Biochemist: The target is a CIP111-like protein from Pentapetalae.

Target sequence: MASRASVELHTLIYFRNQPIDTEARIVKIRSNGFIVFVPKYGIEGPVYLTTRAEKGSGEWRVDEQQQKIIKMDNNSLSYSVLQAVRIHMEVVERQPNRPKLQLTLIT

Starting nanobody, numbered sequentially along the chain: QVQLQESGGGLVEAGGSLRLSCLGSGLTSGIFRRGWFRQAPGKEREFVASIFPSIGDTNYADSVKGRFTISRDNAKNTVYLQMSSLKPEDTAVYYCAGGRGEDLDVWGQGTQVTVSS

Structure prediction before any mutation:
């Protein structure tokens, strides 16, 4: 059957050597960032605001009622569901034979 | 291929200051997170500071807050760690690390900082 792995392979082939910047919309808040939808390509994926190595240092809090993630020491830095952001899309391969599409926040 | 190179380490007296640099190549400076970590002999590597240059978000370990400042110069693909009020306990090899995703997967070779009393 056509599976998530099959769809992911087509995405990786399409974007290989085609890093692009594009507009996306936040559709879900997570504890370490958010999930965006990229309308131009019909793609959904995670964007990270923190790394695992920073655990317990610079923290973001999730306001589930307002559907936003807010920087603890800078309340003016926040992101909300439905907010438009610009992202960088690039295929990366940090582990052998494990390419993935990486979405990275620009603005 | 992304590469990171630290510079600026050395010997400094307690109470002194030192600025470390982390030069990046093969990266888009604004979206490539960078952080500083340090490892003293016989201890595990510990987080010091990080920056997400595109949005200006900075983070610090409690042990260095108010004494160290991380900054960037995106035009030079360089991240800095300004260390002030240095203590002998800050003696370590300092590493620059970076990444675009959930993990920091590129590491420099390290630069030695030694703080004498």
């Amino acid at each position: 059957m056509a599976s998530r792995a099959s769809v992911e392979l087509h995405t990786l082939i399409y974007f290989r050597n085609q890093p692009i910047d594009t507009e996306a919309r936040i559709v879900k808040i997570r504890s370490n960032g958010f999930i965006v939808f990229v309308p131009k390509y019909g793609i959904e994926g995670p964007v990270y605001l923190t790394t695992r190595a920073e655990k317990g240092s610079g923290e973001w809090r999730v306001d589930e009622q307002q559907q936003k993630i807010i920087k603890m020491d800078n309340n003016s830095l926040s992101y909300s569901v439905l907010q438009a952001v610009r992202i960088h899309m690039e295929v990366v391969e940090r582990q052998p034979n494990r390419p993935k599409l990486q979405l990275t926040l620009i603005t | 291929q992304v590469q990171l190179q630290e510079s600026g380490g050395g010997l400094v007296e307690a109470g002194g200051s030192l600025r470390l640099s982390c030069l990046g190549s093969g990266l888009t400076s604004g979206i490539f997170r960078r952080g500083w970590f340090r490892q003293a002999p016989g201890k595990e590597r510990e987080f010091v500071a990080s920056i997400f240059p595109s949005i200006g978000d900075t983070n610090y370990a409690d042990s260095v807050k108010g004494r160290f400042t991380i900054s960037r110069d995106n035009a030079k693909n360089t991240v800095y760690l300004q260390m002030s009020s240095l203590k002998p306990e800050d003696t370590a090899v300092y590493y620059c690390a970076g990444g675009r995703g959930e993990d920091l997967d590129v590491w420099g070779q390290g630069t030695q900082v030694t703080v004498s009393s």

The structures and binding changes we discuss all come from computation, with nothing measured at the bench.

The first mutant is G101Y in CDR3, where glycine only brushes target Y48, T50, T51, R94 and Q102. Is it predicted to be beneficial, detrimental or neutral?

Structural biologist: Neutral. The tyrosine packs against target Y48, V92, R94, K100 and Q102, so there seems to be room for a ring, but the added contact brings no clear gain. The starting design remains our reference.

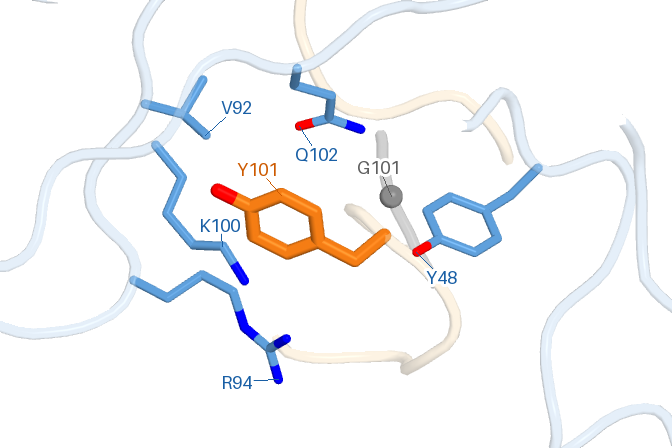
G101Y beside target Y48, V92, R94, K100 and Q102, with the old side chain gray, the new one orange and target residues blue. Here and below, any dashes link polar atoms that lie close in one sampled model; the description keeps to bonds found in a majority of the models.

Biochemist: In CDR1, R33 lightly touches target Y48, L49, T50 and T51. Is the predicted effect of R33S on affinity positive, negative or null?

Structural biologist: Strongly negative. The mutant cannot be placed on the target with confidence. Arginine may matter more than its faint contacts suggest.

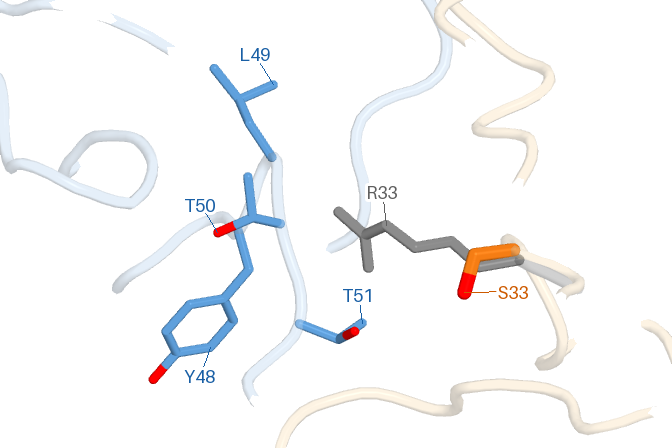
R33S overlaid on the reference pose, near target Y48, L49, T50 and T51.

Biochemist: F52 in CDR2 rests against target L105. Is F52Q expected to harm or help the complex?

Structural biologist: Neither; it is roughly neutral. Glutamine hydrogen-bonds to the backbone of target L105, perhaps making up for the lost ring. We keep phenylalanine.

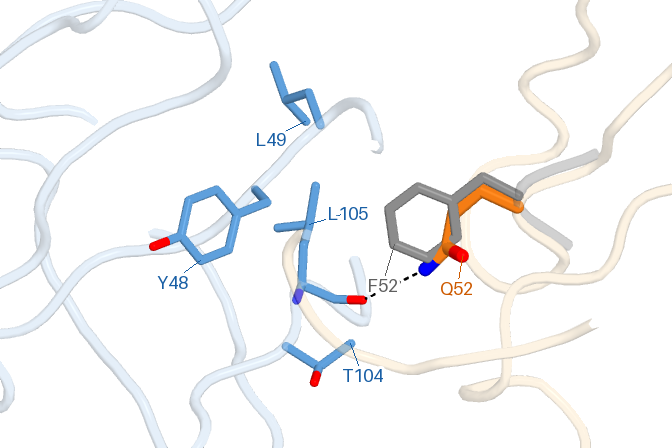
F52Q with target Y48, L49, T104 and L105.

Biochemist: E102 in CDR3 hydrogen-bonds to target N32, packs against Y48 and R52, and holds R52 through both a salt bridge and a backbone hydrogen bond. What label does the prediction give E102S?

Structural biologist: Severely detrimental, with no reliable pose. Serine is short and uncharged, so it probably cannot sustain the network that anchors this loop.

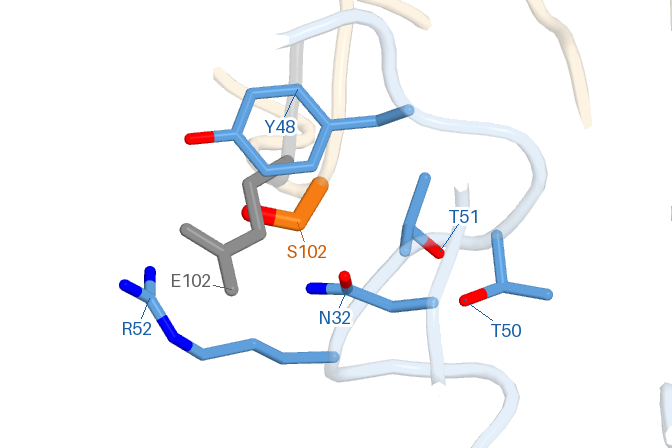
E102S overlaid on the reference pose, near target N32, Y48 and R52.

Biochemist: D57 in CDR2 forms a salt bridge with target K71 and packs against K71 and L77. What is the computed effect of D57A on affinity?

Structural biologist: Positive. Alanine still touches target K71, while binder I55 gains contact with target W60, and binder N59 with target E59. Burying a carboxylate beside a leucine may have cost more than the salt bridge repaid. The D57A mutant becomes the reference.

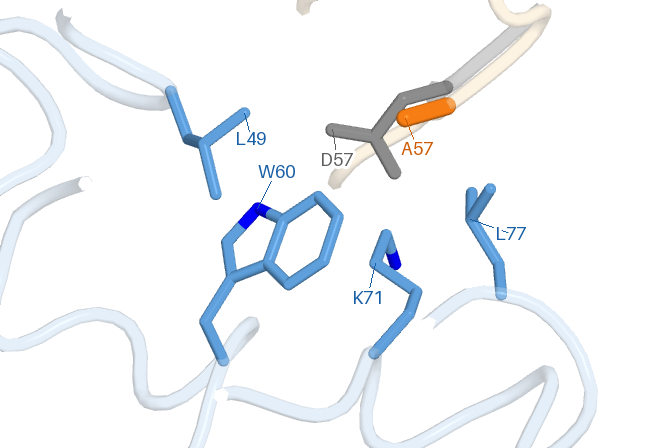
D57A with target L49, W60, K71 and L77.

Biochemist: On that background, D105 in CDR3 makes a salt bridge with target R94. Is D105Q harmful or helpful in the model?

Structural biologist: Neither. Glutamine packs against target R94, which now also lies close to the like charge of binder R100. The salt bridge appears dispensable, but the reference is unchanged.

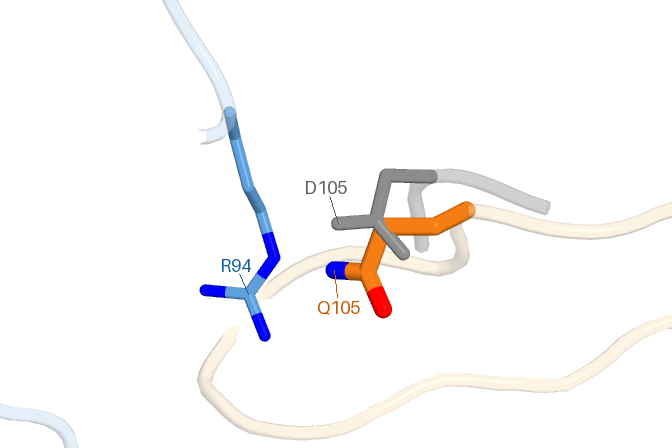
D105Q beside target R94.

Biochemist: G30 in CDR1 has no persistent contact with the target. Would the prediction call G30S beneficial, detrimental or neutral?

Structural biologist: Neutral. Serine makes no lasting contact either, and the loop seems to accommodate it. Glycine stays.

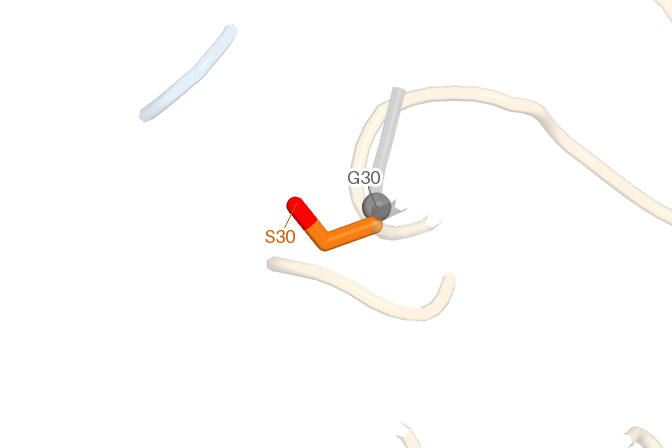
G30S, with no target residue near enough to be drawn.

Biochemist: In the current reference, binder F52 lies against target L49 and L105. Is the modelled effect of F52H positive, negative or null?

Structural biologist: Null, so it is not kept. Histidine retains the contact with target L105. Binder S54 and I55 pick up target T107 while letting go of I106 and W60 respectively, and binder A57 leaves target K71. These exchanges may roughly cancel.

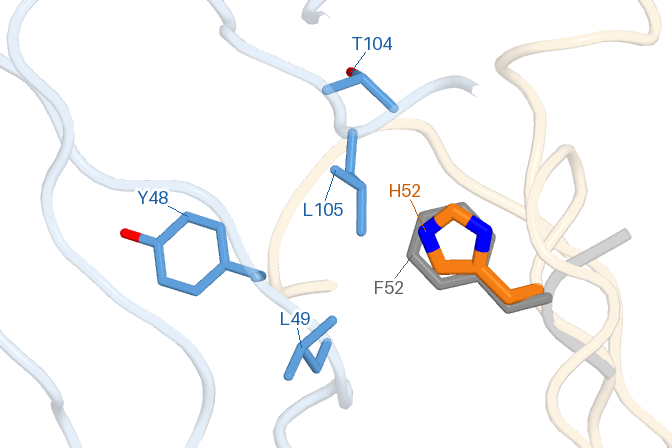
F52H with target Y48, L49, T104 and L105.

Biochemist: Back to binder R33, which grazes target Y48 through T51. Should we expect R33M to harm or help?

Structural biologist: It is predicted to do considerable harm. Methionine packs against target T51 and E54, but the nanobody shifts: its I31 loses target H88 and T104, and its F52 loses L105. A long, flexible chain seems insufficient without arginine's charged tip.

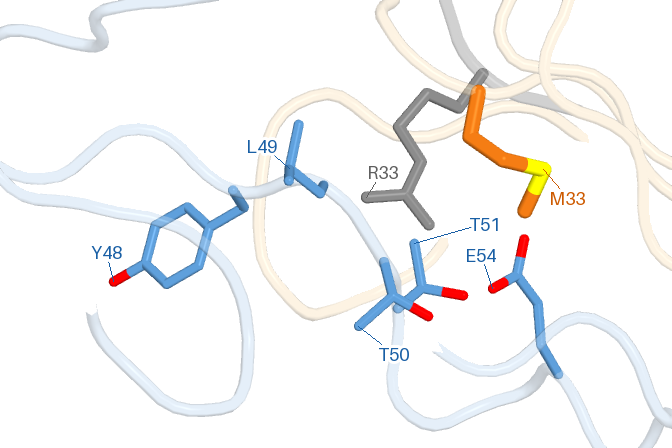
R33M with target Y48, L49, T50, T51 and E54.

Biochemist: And R33Y, putting a phenol in place of that lightly touching arginine? Which label does the model give?

Structural biologist: Detrimental, though less so than serine or methionine. Tyrosine packs against target T51 and E54 and hydrogen-bonds to E54, while binder S50 and L104 lose their packing on E54 and T51 respectively. A hydrogen-bond donor near that acid may partly stand in for arginine.

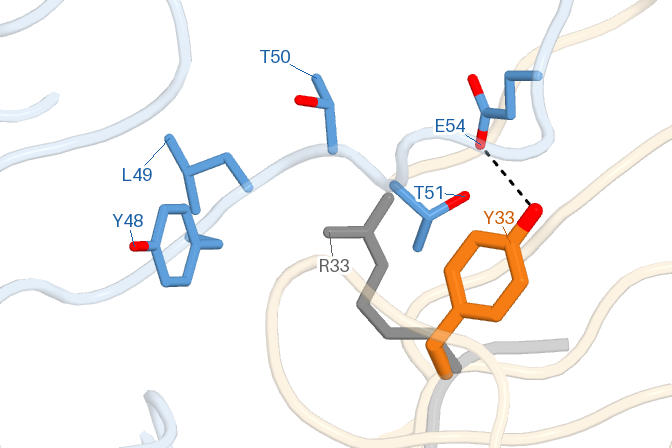
R33Y with target Y48, L49, T50, T51 and E54.

Biochemist: I55 in CDR2 sits against target W60 and L105. Which way does I55Y move the predicted affinity?

Structural biologist: Sharply down. Tyrosine contacts target T107 instead, and binder S50 and A57 lose their packing on target E54 and K71. The ring probably fits poorly in a hydrophobic spot that suits a compact aliphatic chain.

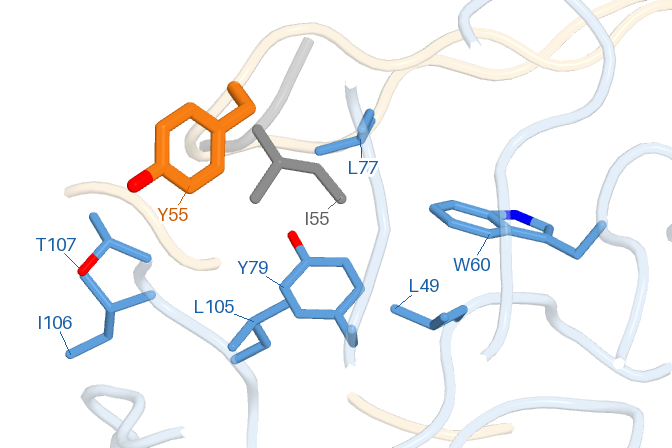
I55Y with target W60, L105, I106 and T107.

Biochemist: S50 in CDR2 packs against target E54 and hydrogen-bonds to it. Is S50N predicted to be harmful or helpful?

Structural biologist: Harmful. Asparagine keeps both interactions, but binder I55 loses target W60. The larger side chain may nudge CDR2, although the local contacts offer no explanation.

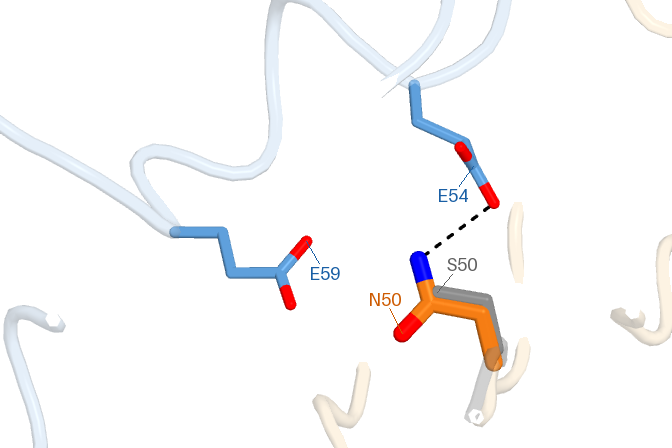
S50N beside target E54 and E59.

Biochemist: R33W places an indole where the binder's arginine skims target Y48 through T51. Beneficial, detrimental or neutral, by the prediction?

Structural biologist: Strongly detrimental; no trustworthy pose emerges. With small, flexible and aromatic replacements all faring worse, I infer that this site favors arginine's combination of reach and positive charge.

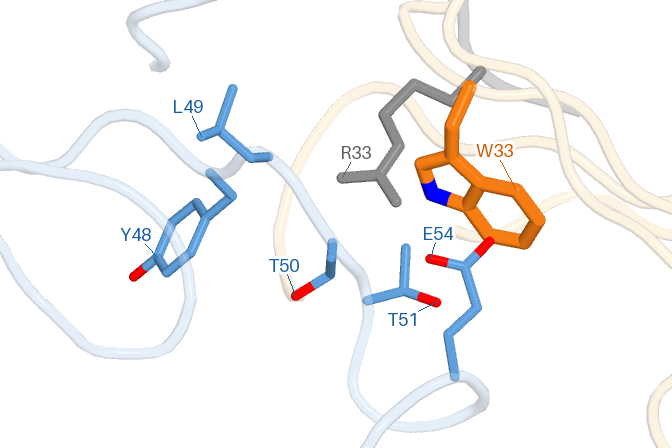
R33W overlaid on the reference pose, near target Y48, L49, T50, T51 and E54.

Biochemist: R100 in CDR3 forms a salt bridge with target E90. Is the computed effect of R100F positive, negative or null?

Structural biologist: Positive. Phenylalanine packs against target V92 and makes a backbone hydrogen bond to Q102. CDR1 rearranges its contacts: T28, S29 and F32 meet target E90, H88 and Y48 respectively, while I31 gives up H88 and T104. Binder S54 also loses its hydrogen bond to the target I106 backbone. Covering the valine and resettling CDR1 probably outweigh these losses and the salt bridge. The reference now carries both D57A and R100F.

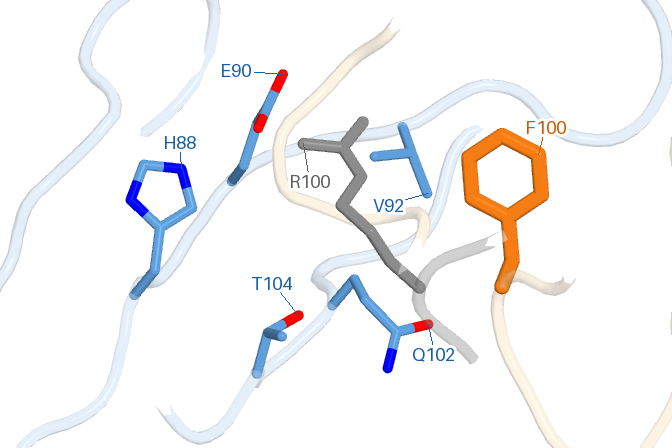
R100F with target H88, E90, V92, Q102 and T104.

Biochemist: In this reference, binder G30 just grazes target E90, V92, Q102 and T104. Is G30S expected to harm or help here?

Structural biologist: It is harmful in the prediction. Serine holds no stable contact with the target. The same substitution was neutral before, so CDR1 may need glycine's small size or flexibility now that it lies closer to the target's strands.

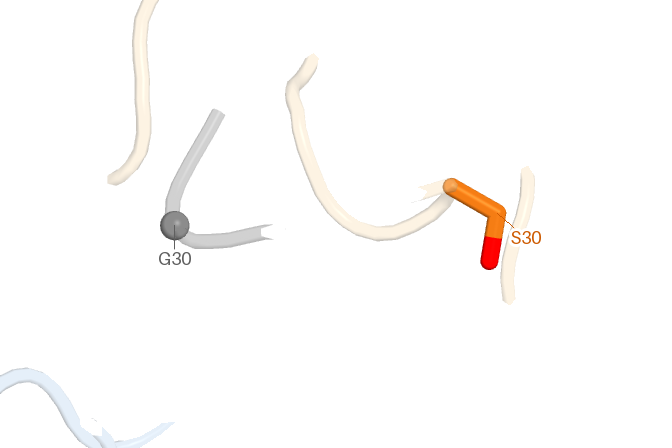
G30S with the reference laid onto the mutant's pose, and no target residue near enough to be drawn.

Biochemist: Binder F52 still leans on target L49 and L105. How does the model label F52N?

Structural biologist: Neutral, and phenylalanine stays. Asparagine makes no lasting target contact, and binder S54 loses its hydrogen bond to the target L105 backbone. Meanwhile binder F32 reaches target T51, and binder N59 hydrogen-bonds to target E54. Since glutamine and histidine are tolerated too, the ring probably contributes little that cannot be made up elsewhere.

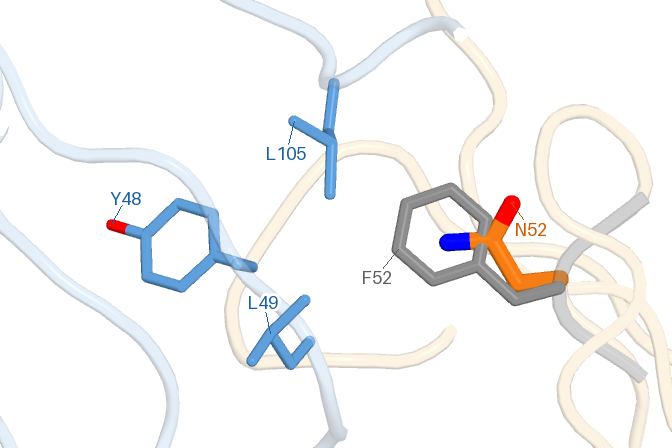
F52N with target Y48, L49 and L105.

Biochemist: T58 in CDR2 hydrogen-bonds through its backbone to target K71. What effect on affinity is predicted for T58V?

Structural biologist: A negative one. The backbone bond survives, while binder T28 loses target E90, over in CDR1. Valine has threonine's shape without the hydroxyl, so that group may support the nanobody's own conformation, but the contacts do not show it.

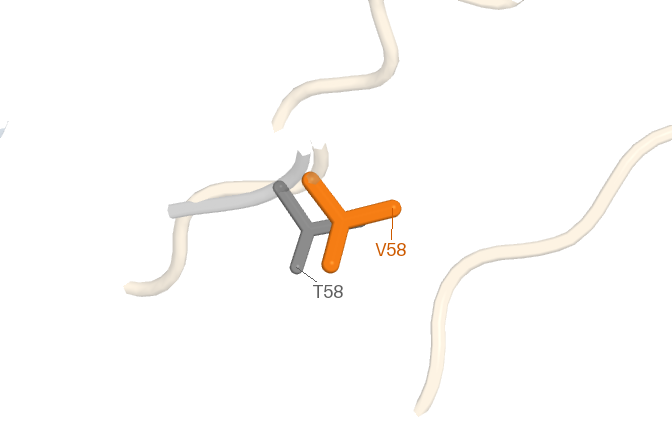
T58V, with no target residue near enough to be drawn.

Biochemist: Take that same threonine, with its backbone bond to target K71. Is T58R harmful or helpful to the modelled complex?

Structural biologist: Very harmful. Again the backbone bond persists. Binder R33 gains a hydrogen bond to the target L49 backbone, but binder T28, S29 and F32 lose their packing on target E90, H88 and L49 respectively. Both replacements disturb CDR1, which suggests that threonine helps indirectly to seat the nanobody.

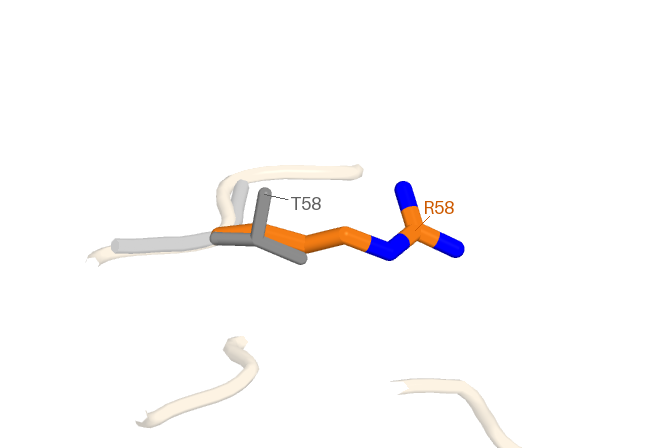
T58R, with no target residue near enough to be drawn.

Biochemist: Binder I55 now packs against target L105. Is I55E predicted to be beneficial, detrimental or neutral?

Structural biologist: Strongly detrimental. Glutamate finds no stable partner, binder S54 loses its bond to the target L105 backbone, and binder A57 leaves target K71. New CDR1 contacts with target L49, T51 and E90 do not compensate. This hydrophobic patch seems no better suited to a charge than to tyrosine's bulk.

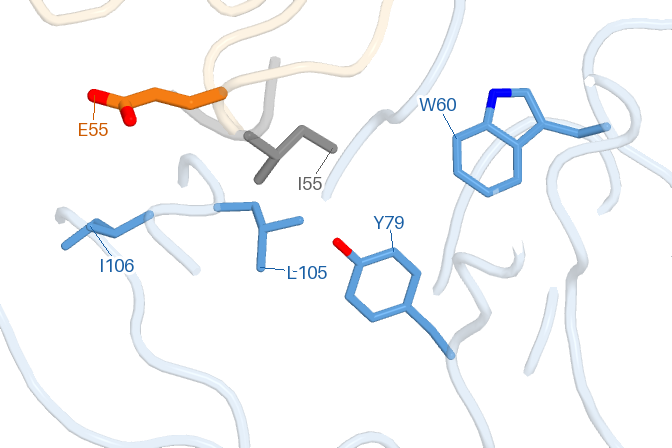
I55E with target W60, Y79, L105 and I106.

Biochemist: Which design comes out best overall?

Structural biologist: The one carrying just D57A and R100F. It is predicted to bind better than the starting nanobody, and its interface is modelled with confidence.

Final sequence: QVQLQESGGGLVEAGGSLRLSCLGSGLTSGIFRRGWFRQAPGKEREFVASIFPSIGATNYADSVKGRFTISRDNAKNTVYLQMSSLKPEDTAVYYCAGGFGEDLDVWGQGTQVTVSS

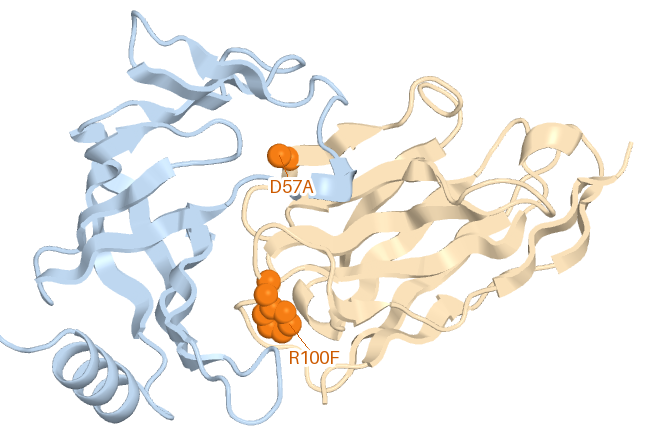
The whole final complex, with the target pale blue, the binder pale orange and the side chains changed by D57A and R100F as orange spheres.

Biochemist: So what does this target want from a binder?

Structural biologist: The predictions favor two charged anchors. One is glutamate at binder position 102, which in the final model forms salt bridges with target R30 and R52 and packs against Y48. The other is arginine at 33, which in that model lies against target T50 and T51 and forms a salt bridge with E54, a plausible reason why every replacement fares worse.

Around these, they favor a compact aliphatic chain at binder position 55 against target L105, phenylalanine at 100 over V92, alanine at 57 beside K71, and a small serine at 50 to hydrogen-bond with E54. Threonine at 58 is best retained, as is glycine at 30 once F100 is present. Binder positions 52, 101 and 105 tolerate the substitutions tried, without gain.

They argue against shortening E102 to serine, replacing R33, or putting a large ring or an acid at 55. They also caution against preserving every salt bridge, since both predicted gains come from trading one for a nonpolar side chain.